# Side-chain edits in a minibinder for a PTS sugar transporter subunit IIA

The target is subunit IIA of a PTS sugar transporter from Spirochaetales.

Target sequence: MLLHEVYRPEFIKVGLEADDKDEAFEEMIDLFCQATRCNARDEILAAVQDREAKMSTGIKKGIAIPHGKTNAVDNVYGILGISKKGVDYDALDGEPVYLLFMMLAPAKDTEKHLRLLKRLAELLDNPQFYTDMLAQNDAQSAYGVIKKYEDILITLD

The binder is a helical protein of 77 residues.

Starting binder: NKNEEKKEILELIIEIGKEVKKEAKKEADDDDDEEIAEIMFFLLIRYILNNEPLKKETKREIIKIFFDLFFEYIKKN

Computed backbone of the complex, before any changes:
Amino acid sequence: MLLHEVYRPEFIKVGLEADDKDEAFEEMIDLFCQATRCNARDEILAAVQDREAKMSTGIKKGIAIPHGKTNAVDNVYGILGISKKGVDYDALDGEPVYLLFMMLAPAKDTEKHLRLLKRLAELLDNPQFYTDMLAQNDAQSAYGVIKKYEDILITLD
Amino acid sequence: NKNEEKKEILELIIEIGKEVKKEAKKEADDDDDEEIAEIMFFLLIRYILNNEPLKKETKREIIKIFFDLFFEYIKKN
């Protein structure tokens, strides 16, 4: 399972309006629920908030990977948010988050979730990926950057 | 030389593993080994991504080794 198969253009929002992490979760999950016609918005939101409350998912300067384990979804989904102004995330370094890679997974799919996290970490270790992602102005171009960098990683496998 | 590099990687893996296990046990349910493993893997990734002295190739190797270990552990349990 590849990142560009999970972070589809319809689940990408460039220009998040949210000012803090709870607003960002709501905005991103609302996008997902609108795109999928999911009726379990509050259950999904609670799962992401419950995981975040245990330990912040700020993973690197400017980047977070909020995630929730919930059977409200039947497979692994990715939701990408890009904030031009920054989200107050209470991250480790006290700096805003600009790039949010949200993951939703049912309890049965822990293996898929971990494989995607590993792949995402490999992309995030490349500072050019971060720079290129922040330069994008729409969902389709952001998707293209994910695919470009993932295709490069696959050739290194 | 390769033997020194492998020894250094192993020592780093052991040190990181001890720290991430300690931190993960603070946050996870004691009876939920899967949750503990998931949090440990997240903490490992965060540590590696923020370790500027490590070379990019070494970071990828450590991440791969830890993923293989965690995945085998989860499959067994």

The site on the target spans a helix and loop from Arg51 to Lys61, nearby Ile65, His67 and Lys69, and a helical stretch from Thr110 to Asp125. Every structure and binding effect described here is computed rather than measured.

Each variant is built from and compared with the reference, the best design so far, which is initially the starting binder. Edits always belong to the binder, and they carry forward only when a variant becomes the reference.

## Ile45→Leu + Asn50→Trp + Lys56→Glu

In helix 2, Ile45 packs against target Ile59 and Ala121, and Asn50 hydrogen-bonds to the Ile59 backbone. Lys56, in helix 3, grazes target Asp125 and Asn126. Is this variant affinity-enhancing, affinity-reducing or neutral?

Prediction: Strongly affinity-reducing. No reliable complex emerges. Tryptophan may disrupt the backbone hydrogen bond and glutamate may repel Asp125, but the effects cannot be separated.

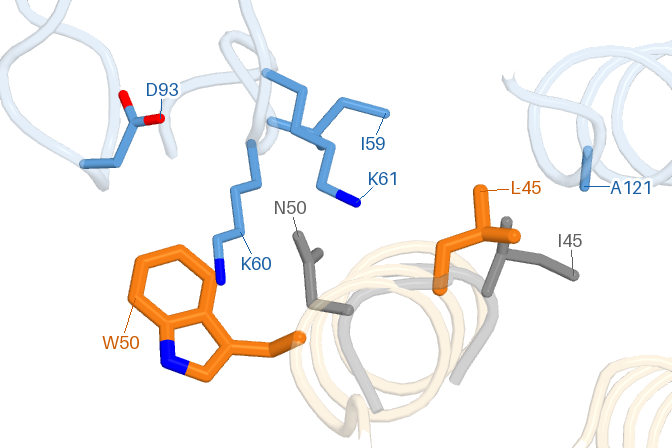
Asn50→Trp and Ile45→Leu near target Ile59, Lys60 and Ala121, with old side chains gray, new ones orange and target residues blue. Dashes in these pictures mark polar contacts in a single prediction; the text counts only contacts that most of the models share.

## Glu34→Trp + Lys59→Tyr + Arg60→Leu

Glu34, in helix 2, hydrogen-bonds to target Thr110. In helix 3, Lys59 forms a salt bridge with target Asp125, while Arg60 brushes target Glu122 and the target's C-terminal end. Do these edits strengthen the binder's hold?

Prediction: No, binding gets much weaker. The binder has no dependable placement, perhaps because aromatic rings replace two charged groups that have polar partners.

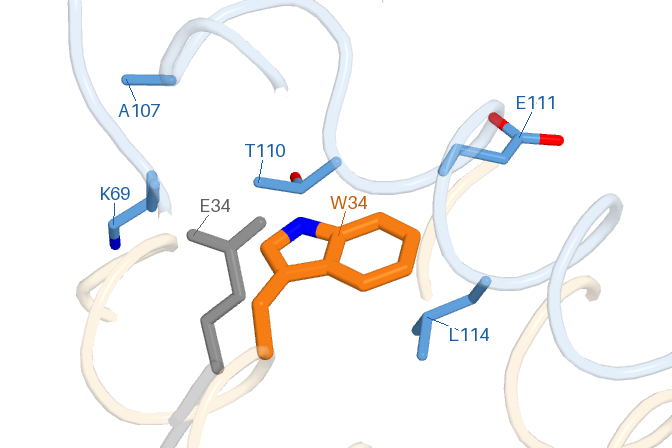
Glu34→Trp beside target Lys69, Thr110 and Glu111.

## Phe41→Gln + Leu43→Val + Phe67→His

In helix 2, Phe41 lies against target Leu114, Leu117 and Lys118, and Leu43 against target Met55. Phe67, in helix 3, covers target Leu114, Arg115 and Lys118. True or false: this variant binds less well than the reference.

Prediction: True, it binds less well. Val43 and His67 keep the same partners, while Gln41 loses Lys118 and hydrogen-bonds to the Leu114 backbone. Two polar replacements together may cover this leucine patch poorly.

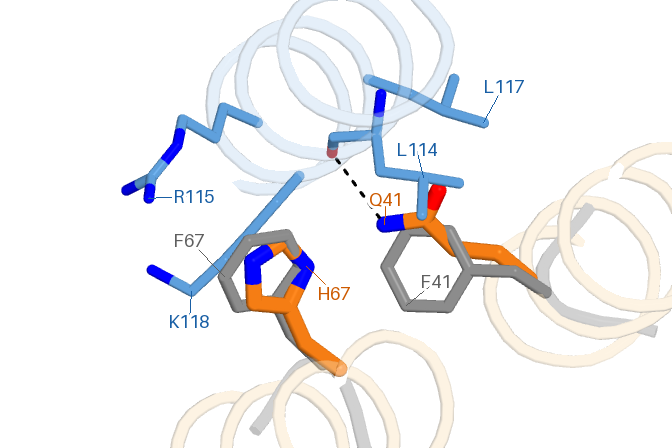
Phe67→His and Phe41→Gln against target Leu114, Arg115, Leu117 and Lys118.

## Lys56→Arg + Phe67→Leu

Lys56 only skims target Asp125 and Asn126, whereas Phe67 rests on target Leu114, Arg115 and Lys118. Classify this pair as affinity-enhancing, affinity-reducing or neutral.

Prediction: Affinity-enhancing. Arg56 forms a salt bridge with Asp125 and packs against Asn126, and Leu67 retains the ring's partners. Binder Arg60 also settles against target Glu122. Arginine's reach may help, as may leucine's compact shape. Both edits enter the reference.

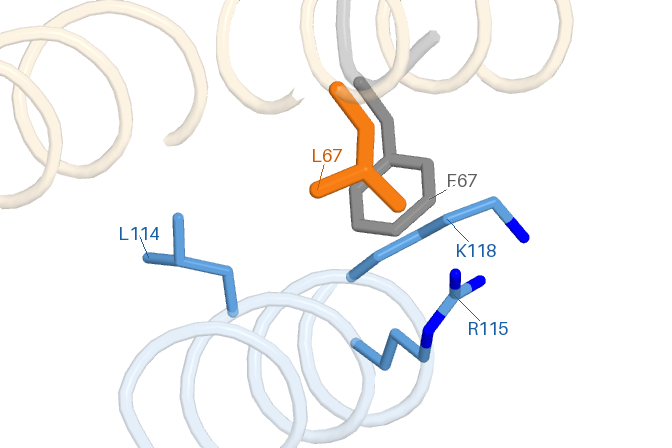
Phe67→Leu facing target Leu114, Arg115 and Lys118.

## Glu27→Gln + Arg60→Pro + Phe71→Gly

Glu27, in helix 1, lightly touches target Lys54 and Met55. Arg60 now makes salt bridges with target Glu122 and Asp157, close to the like-charged Arg119. Phe71, in helix 3, contacts target Glu111, Leu114 and Arg115. Does this combination tighten binding?

Prediction: No, it weakens binding greatly. Gln27 just grazes Lys54, and neither Pro60 nor Gly71 keeps a steady contact. Proline and glycine both tend to destabilize helices, so helix 3 itself probably suffers.

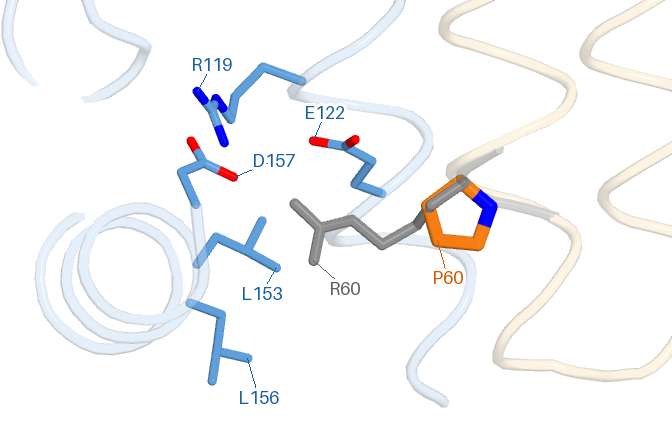
Arg60→Pro near target Arg119, Glu122 and Asp157.

## Asn50→Tyr + Arg60→Asn

Asn50 hydrogen-bonds to the backbone of target Ile59, and Arg60 pairs with target Glu122 and Asp157. True or false: the binder loses affinity with these edits.

Prediction: True, and by a wide margin. No convincing bound arrangement remains. Tyrosine may be too bulky to replace the small amide beside the target loop, although Arg60 is lost too.

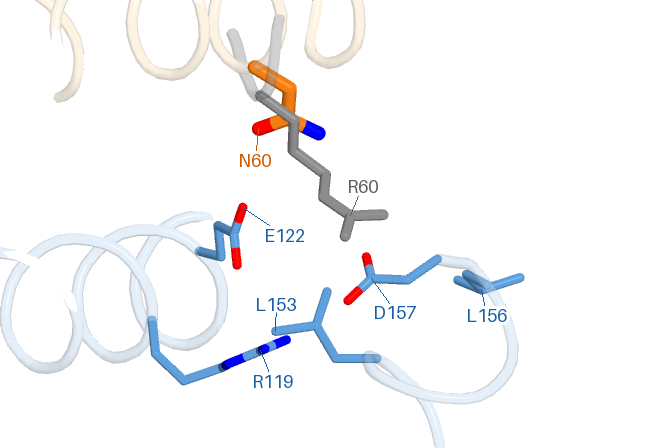
Arg60→Asn beside target Arg119, Glu122 and Asp157.

## Glu27→Phe + Phe42→Leu + Leu49→Phe

Glu27 brushes target Lys54 and Met55. In helix 2, Phe42 nestles among target Met55, Thr57, Ile59 and Ile65, while Leu49 meets target Ile59, Ala121, Leu124 and Asp125. Is this rearrangement of aromatic groups enhancing, reducing or neutral for affinity?

Prediction: Affinity-reducing. Phe27 packs against Lys54 and Met55, but Leu42 loses Thr57 and Ile59, and Phe49 loses Ile59 and Leu124. Poorer coverage of Ile59 plausibly outweighs the gain at the edge.

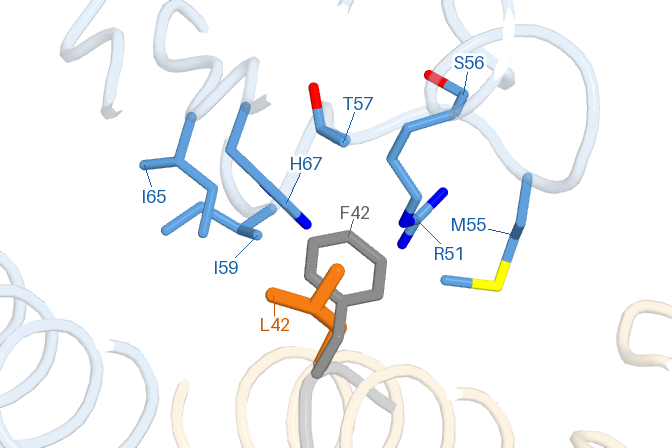
Phe42→Leu among target Met55, Thr57, Ile59 and Ile65.

## Phe42→Val + Arg60→Glu

Phe42 fills the space between target Met55, Thr57, Ile59 and Ile65. Arg60 complements target Glu122 and Asp157. Does the binder grip more firmly after these edits?

Prediction: No, binding gets weaker. Val42 reaches only Met55 and Ile65, Glu60 sits beside the like-charged Glu122, and binder Arg56 loses its bridge to target Asp125. Underfilling and charge repulsion could both contribute.

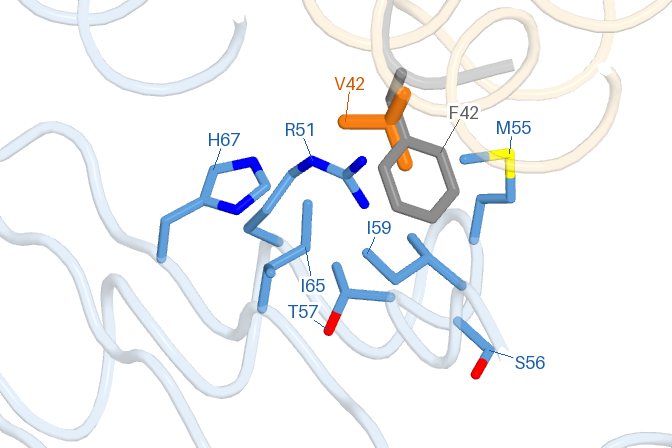
Phe42→Val near target Met55, Thr57, Ile59 and Ile65.

## Glu27→Ala + Phe41→His

Glu27 has only a glancing contact with target Lys54 and Met55, while Phe41 packs against target Leu114, Leu117 and Lys118. True or false: this variant falls behind the reference.

Prediction: False; it binds about as well. Ala27 remains peripheral, and His41 keeps both leucines but loses Lys118. A flat ring may preserve enough of the packing despite being more polar.

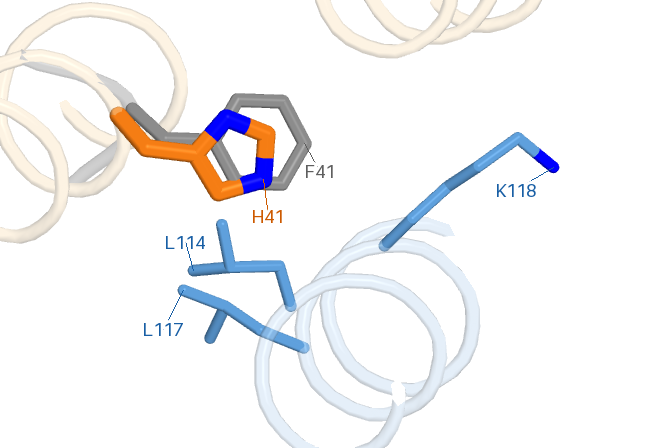
Phe41→His against target Leu114, Leu117 and Lys118.

## Asp32→Glu + Asn50→Asp

Asp32, in a binder loop, scarcely reaches target Lys69. Asn50 makes its hydrogen bond to the target Ile59 backbone. Classify the pair as affinity-enhancing, affinity-reducing or neutral.

Prediction: Sharply affinity-reducing. The complex cannot be modelled reliably. Since the loop edit is mild and peripheral, Asp50 is the likelier cause: aspartate matches asparagine in size but cannot donate a hydrogen bond to a backbone carbonyl.

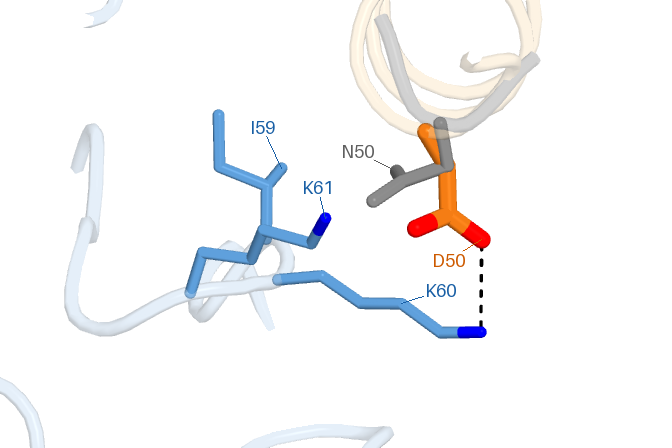
Asn50→Asp beside target Ile59, Lys60 and Lys61.

## Phe42→Tyr + Lys59→Asn + Leu67→Tyr

Phe42 contacts target Met55, Thr57, Ile59 and Ile65. Binder Lys59 bridges to target Asp125, and Leu67 lies on target Leu114, Arg115 and Lys118. Do these edits strengthen binding?

Prediction: No, binding becomes far weaker. Tyr42 keeps Ile65 but leaves its other partners for target Leu117 and His113, hydrogen-bonding to the latter. Asn59 makes a hydrogen bond in place of the salt bridge, and Tyr67 keeps the same neighbors. The hydroxyl may draw ring 42 out of its pocket.

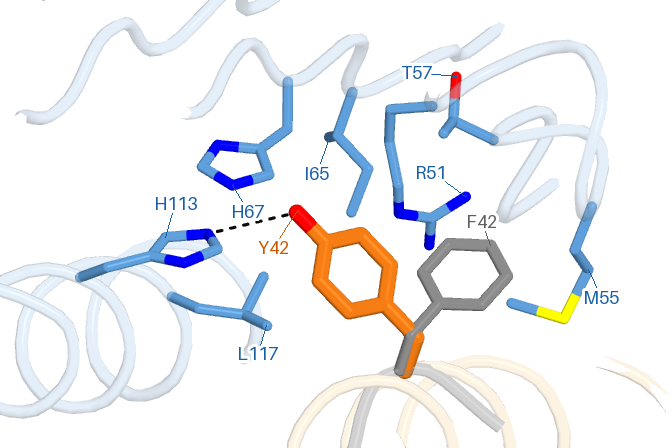
Phe42→Tyr amid target Met55, Ile65, His113 and Leu117.

## Glu27→Lys + Arg60→Asn

Glu27 skims target Lys54 and Met55, and Arg60 makes salt bridges with target Glu122 and Asp157. True or false: these edits cost the binder affinity.

Prediction: False; affinity is roughly unchanged. Lys27 packs against Met55, Asn60 touches Glu122, and binder Arg46 gains hydrogen bonds to the target loop's backbone. The Arg60 bridges appear dispensable, which points to Tyr50 as the problem in Asn50→Tyr + Arg60→Asn.

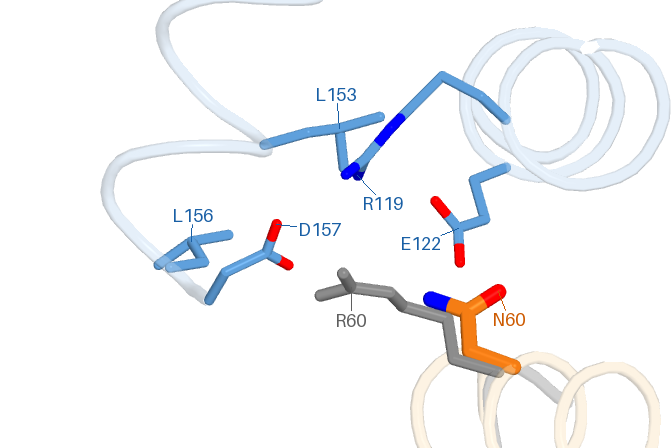
Arg60→Asn near target Arg119, Glu122 and Asp157.

## Arg60→Met + Phe71→Leu

Arg60 lies near target Arg119 as well as its acidic partners, Glu122 and Asp157. Phe71 spans target Glu111, Leu114 and Arg115. Is this variant affinity-enhancing, affinity-reducing or neutral?

Prediction: Affinity-enhancing. Met60 packs against target Glu122 and Asp125, Leu71 keeps only Glu111, and binder Arg56 gains a hydrogen bond to the Glu122 backbone. Removing a positive charge near Arg119 while keeping a long side chain may help, though neither edit is tested alone. Both carry forward in the new reference.

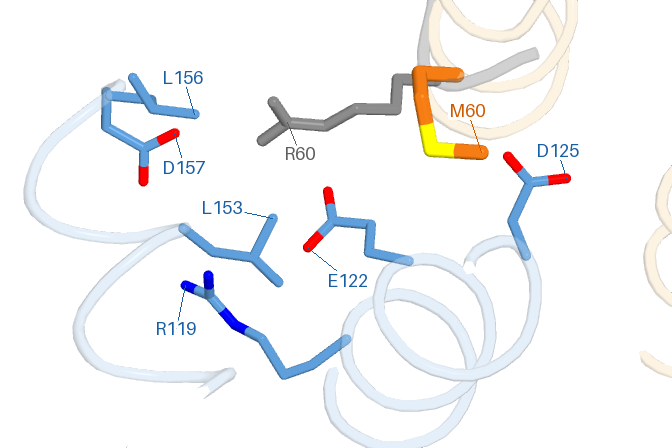
Arg60→Met beside target Arg119, Glu122 and Asp125.

## Glu38→Asp + Leu71→Ile

Glu38, in helix 2, rests against target His67 and Leu114, and Leu71 against target Glu111. Does this pair improve the binder's hold?

Prediction: No, binding stays roughly where it was. Asp38 gives up Leu114 but gains a salt bridge with target Arg51 and a hydrogen bond to His67. Ile71 adds target Arg115. Both edits preserve the side chain's character, which may explain the tolerance.

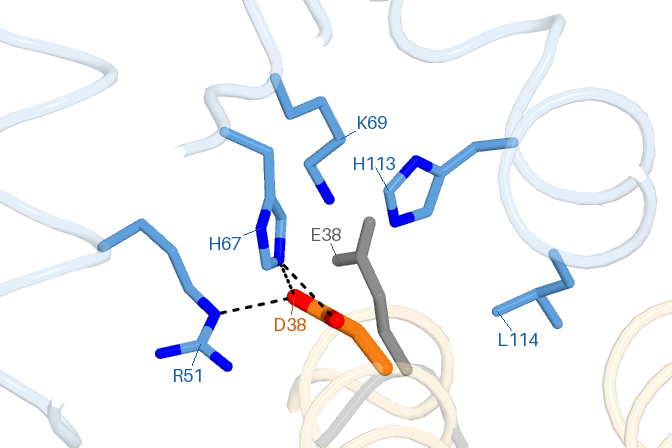
Glu38→Asp near target Arg51, His67 and Leu114.

## Leu43→Ile + Arg46→Ile + Asn50→Asp

Along helix 2, Leu43 touches target Met55, and Arg46 touches target Ile59 and Leu92. Asn50 bonds to the Ile59 backbone and leans on target Lys60. True or false: this variant binds less well than the reference.

Prediction: True, far less well. No trustworthy complex forms, as with the earlier Asp50 variant. Two β-branched isoleucines could also strain the helix.

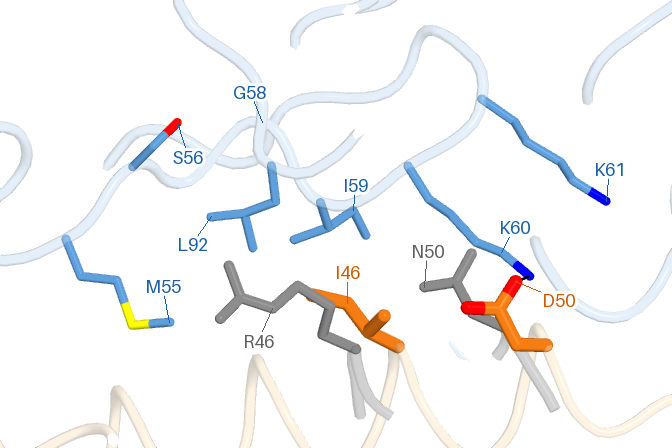
Arg46→Ile and Asn50→Asp along target Gly58, Ile59 and Lys60, near Leu92.

## Glu27→Gln + Glu38→Asp + Leu49→Phe

Glu27 grazes target Lys54 and Met55, Glu38 contacts target His67 and Leu114, and Leu49 sits against target Ile59, Ala121 and Asp125. Classify this variant as affinity-enhancing, affinity-reducing or neutral.

Prediction: Affinity-reducing. Gln27 only brushes Lys54, Asp38 again bonds to target Arg51 and His67, and Phe49 adds target Lys60 and Leu124. These contacts do not explain the decline. Asp38 was tolerated before, so suspicion falls on Phe49 or Gln27, each present in an earlier setback.

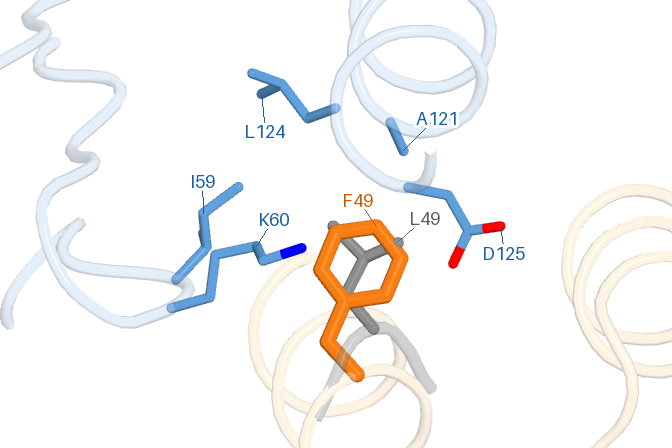
Leu49→Phe among target Ile59, Lys60, Ala121, Leu124 and Asp125.

## Phe41→Met + Arg46→Met

Phe41 covers target Leu114, Leu117 and Lys118, while Arg46 lies along target Ile59 and Leu92. Do two methionines strengthen binding?

Prediction: No, binding gets much weaker. Met41 loses Leu117, and although Met46 adds target Met55, binder Ile45 and Leu49 both slip off target Ile59. Flexible methionine may support this core less well than the side chains it replaces.

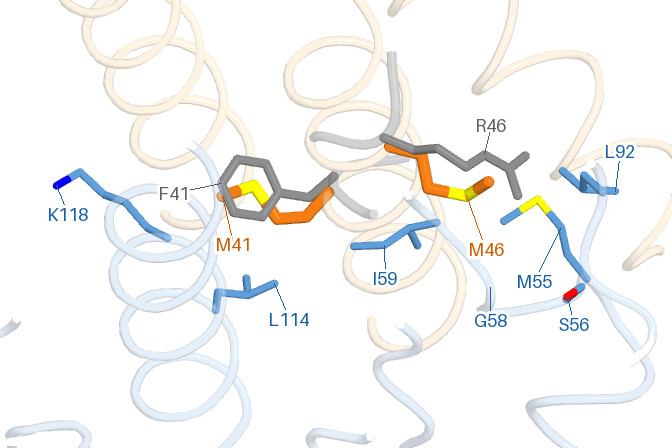
Arg46→Met and Phe41→Met with target Met55, Ile59, Leu92, Leu114 and Lys118.

## Glu27→Leu + Glu35→Gln + Glu57→Lys

Glu27 lightly contacts target Lys54 and Met55. Glu35, in helix 2, forms a salt bridge with that lysine, and Glu57, in helix 3, has no lasting target contact. True or false: the binder loses ground with these edits.

Prediction: False; it binds better now. Leu27 packs against Met55, Gln35 still touches Lys54, and binder Asp29 takes over the salt bridge. Lys57 makes no steady contact. Added nonpolar packing or reduced negative charge could account for the gain. All three edits join the reference.

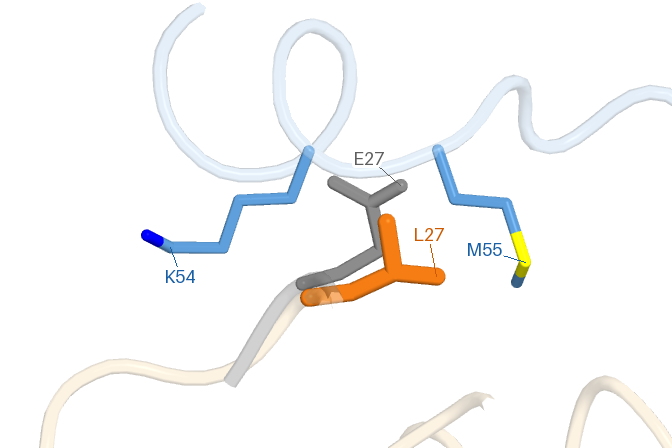
Glu27→Leu beside target Lys54 and Met55.

## Ile16→Lys + Val20→Ala + Ile63→Leu

Ile16 and Val20, in helix 1, have no consistent target partners. Ile63, in helix 3, packs against target Lys118. Is this variant affinity-enhancing, affinity-reducing or neutral?

Prediction: Neutral. Lys16 and Ala20 stay off the interface, and Leu63 just brushes target Lys118, Ala121 and Glu122. The main contacts are apparently little disturbed, and the reference stands.

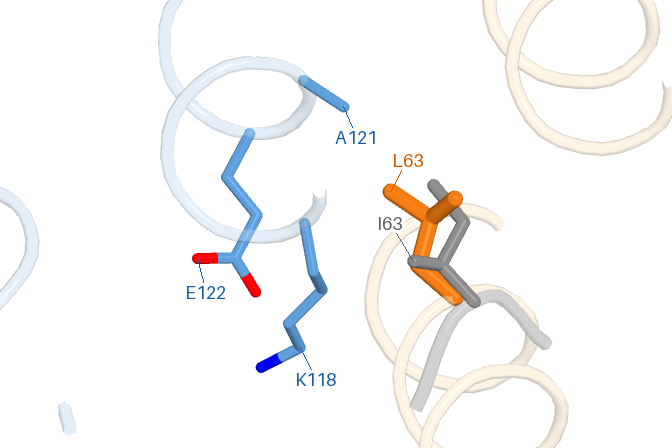
Ile63→Leu near target Lys118, Ala121 and Glu122.

## The resulting design

The best design overall carries Glu27→Leu + Glu35→Gln + Lys56→Arg + Glu57→Lys + Arg60→Met + Phe67→Leu + Phe71→Leu. It is predicted to bind far better than the starting binder, with a confidently modelled interface.

Final binder: NKNEEKKEILELIIEIGKEVKKEAKKLADDDDDEQIAEIMFFLLIRYILNNEPLKRKTKMEIIKIFLDLFLEYIKKN

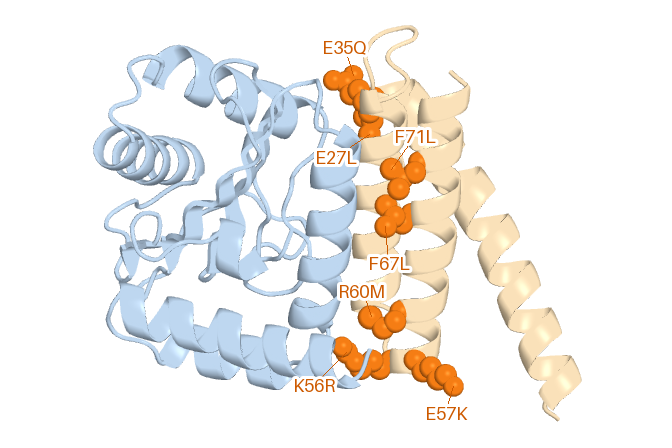
The whole final complex, with the target pale blue, the binder pale orange and side chains that differ from the start as orange spheres.

## What this target wants

The predictions favor keeping the core of helix 2: Phe42 against target Met55 and Ile59, a ring at binder position 41 over target Leu114 and Leu117, and Ile45, Arg46 and Leu49 around target Ile59 and Ala121. They also favor the small amide of Asn50 at the target Ile59 backbone.

Around this core, they favor leucines at binder positions 27, 67 and 71 and methionine at 60. Positive Arg56 and Lys59 suit target Asp125, while acidic side chains at binder positions 29, 34 and 38 suit target Lys54, Lys69 and Arg51, respectively.

On the binder, the predictions argue against aromatic or acidic residues at 50, smaller or hydroxylated replacements at 42, phenylalanine at 49, paired methionines at 41 and 46, and proline or glycine in helix 3. Because every variant combines edits, each preference is an inference from the pattern of results.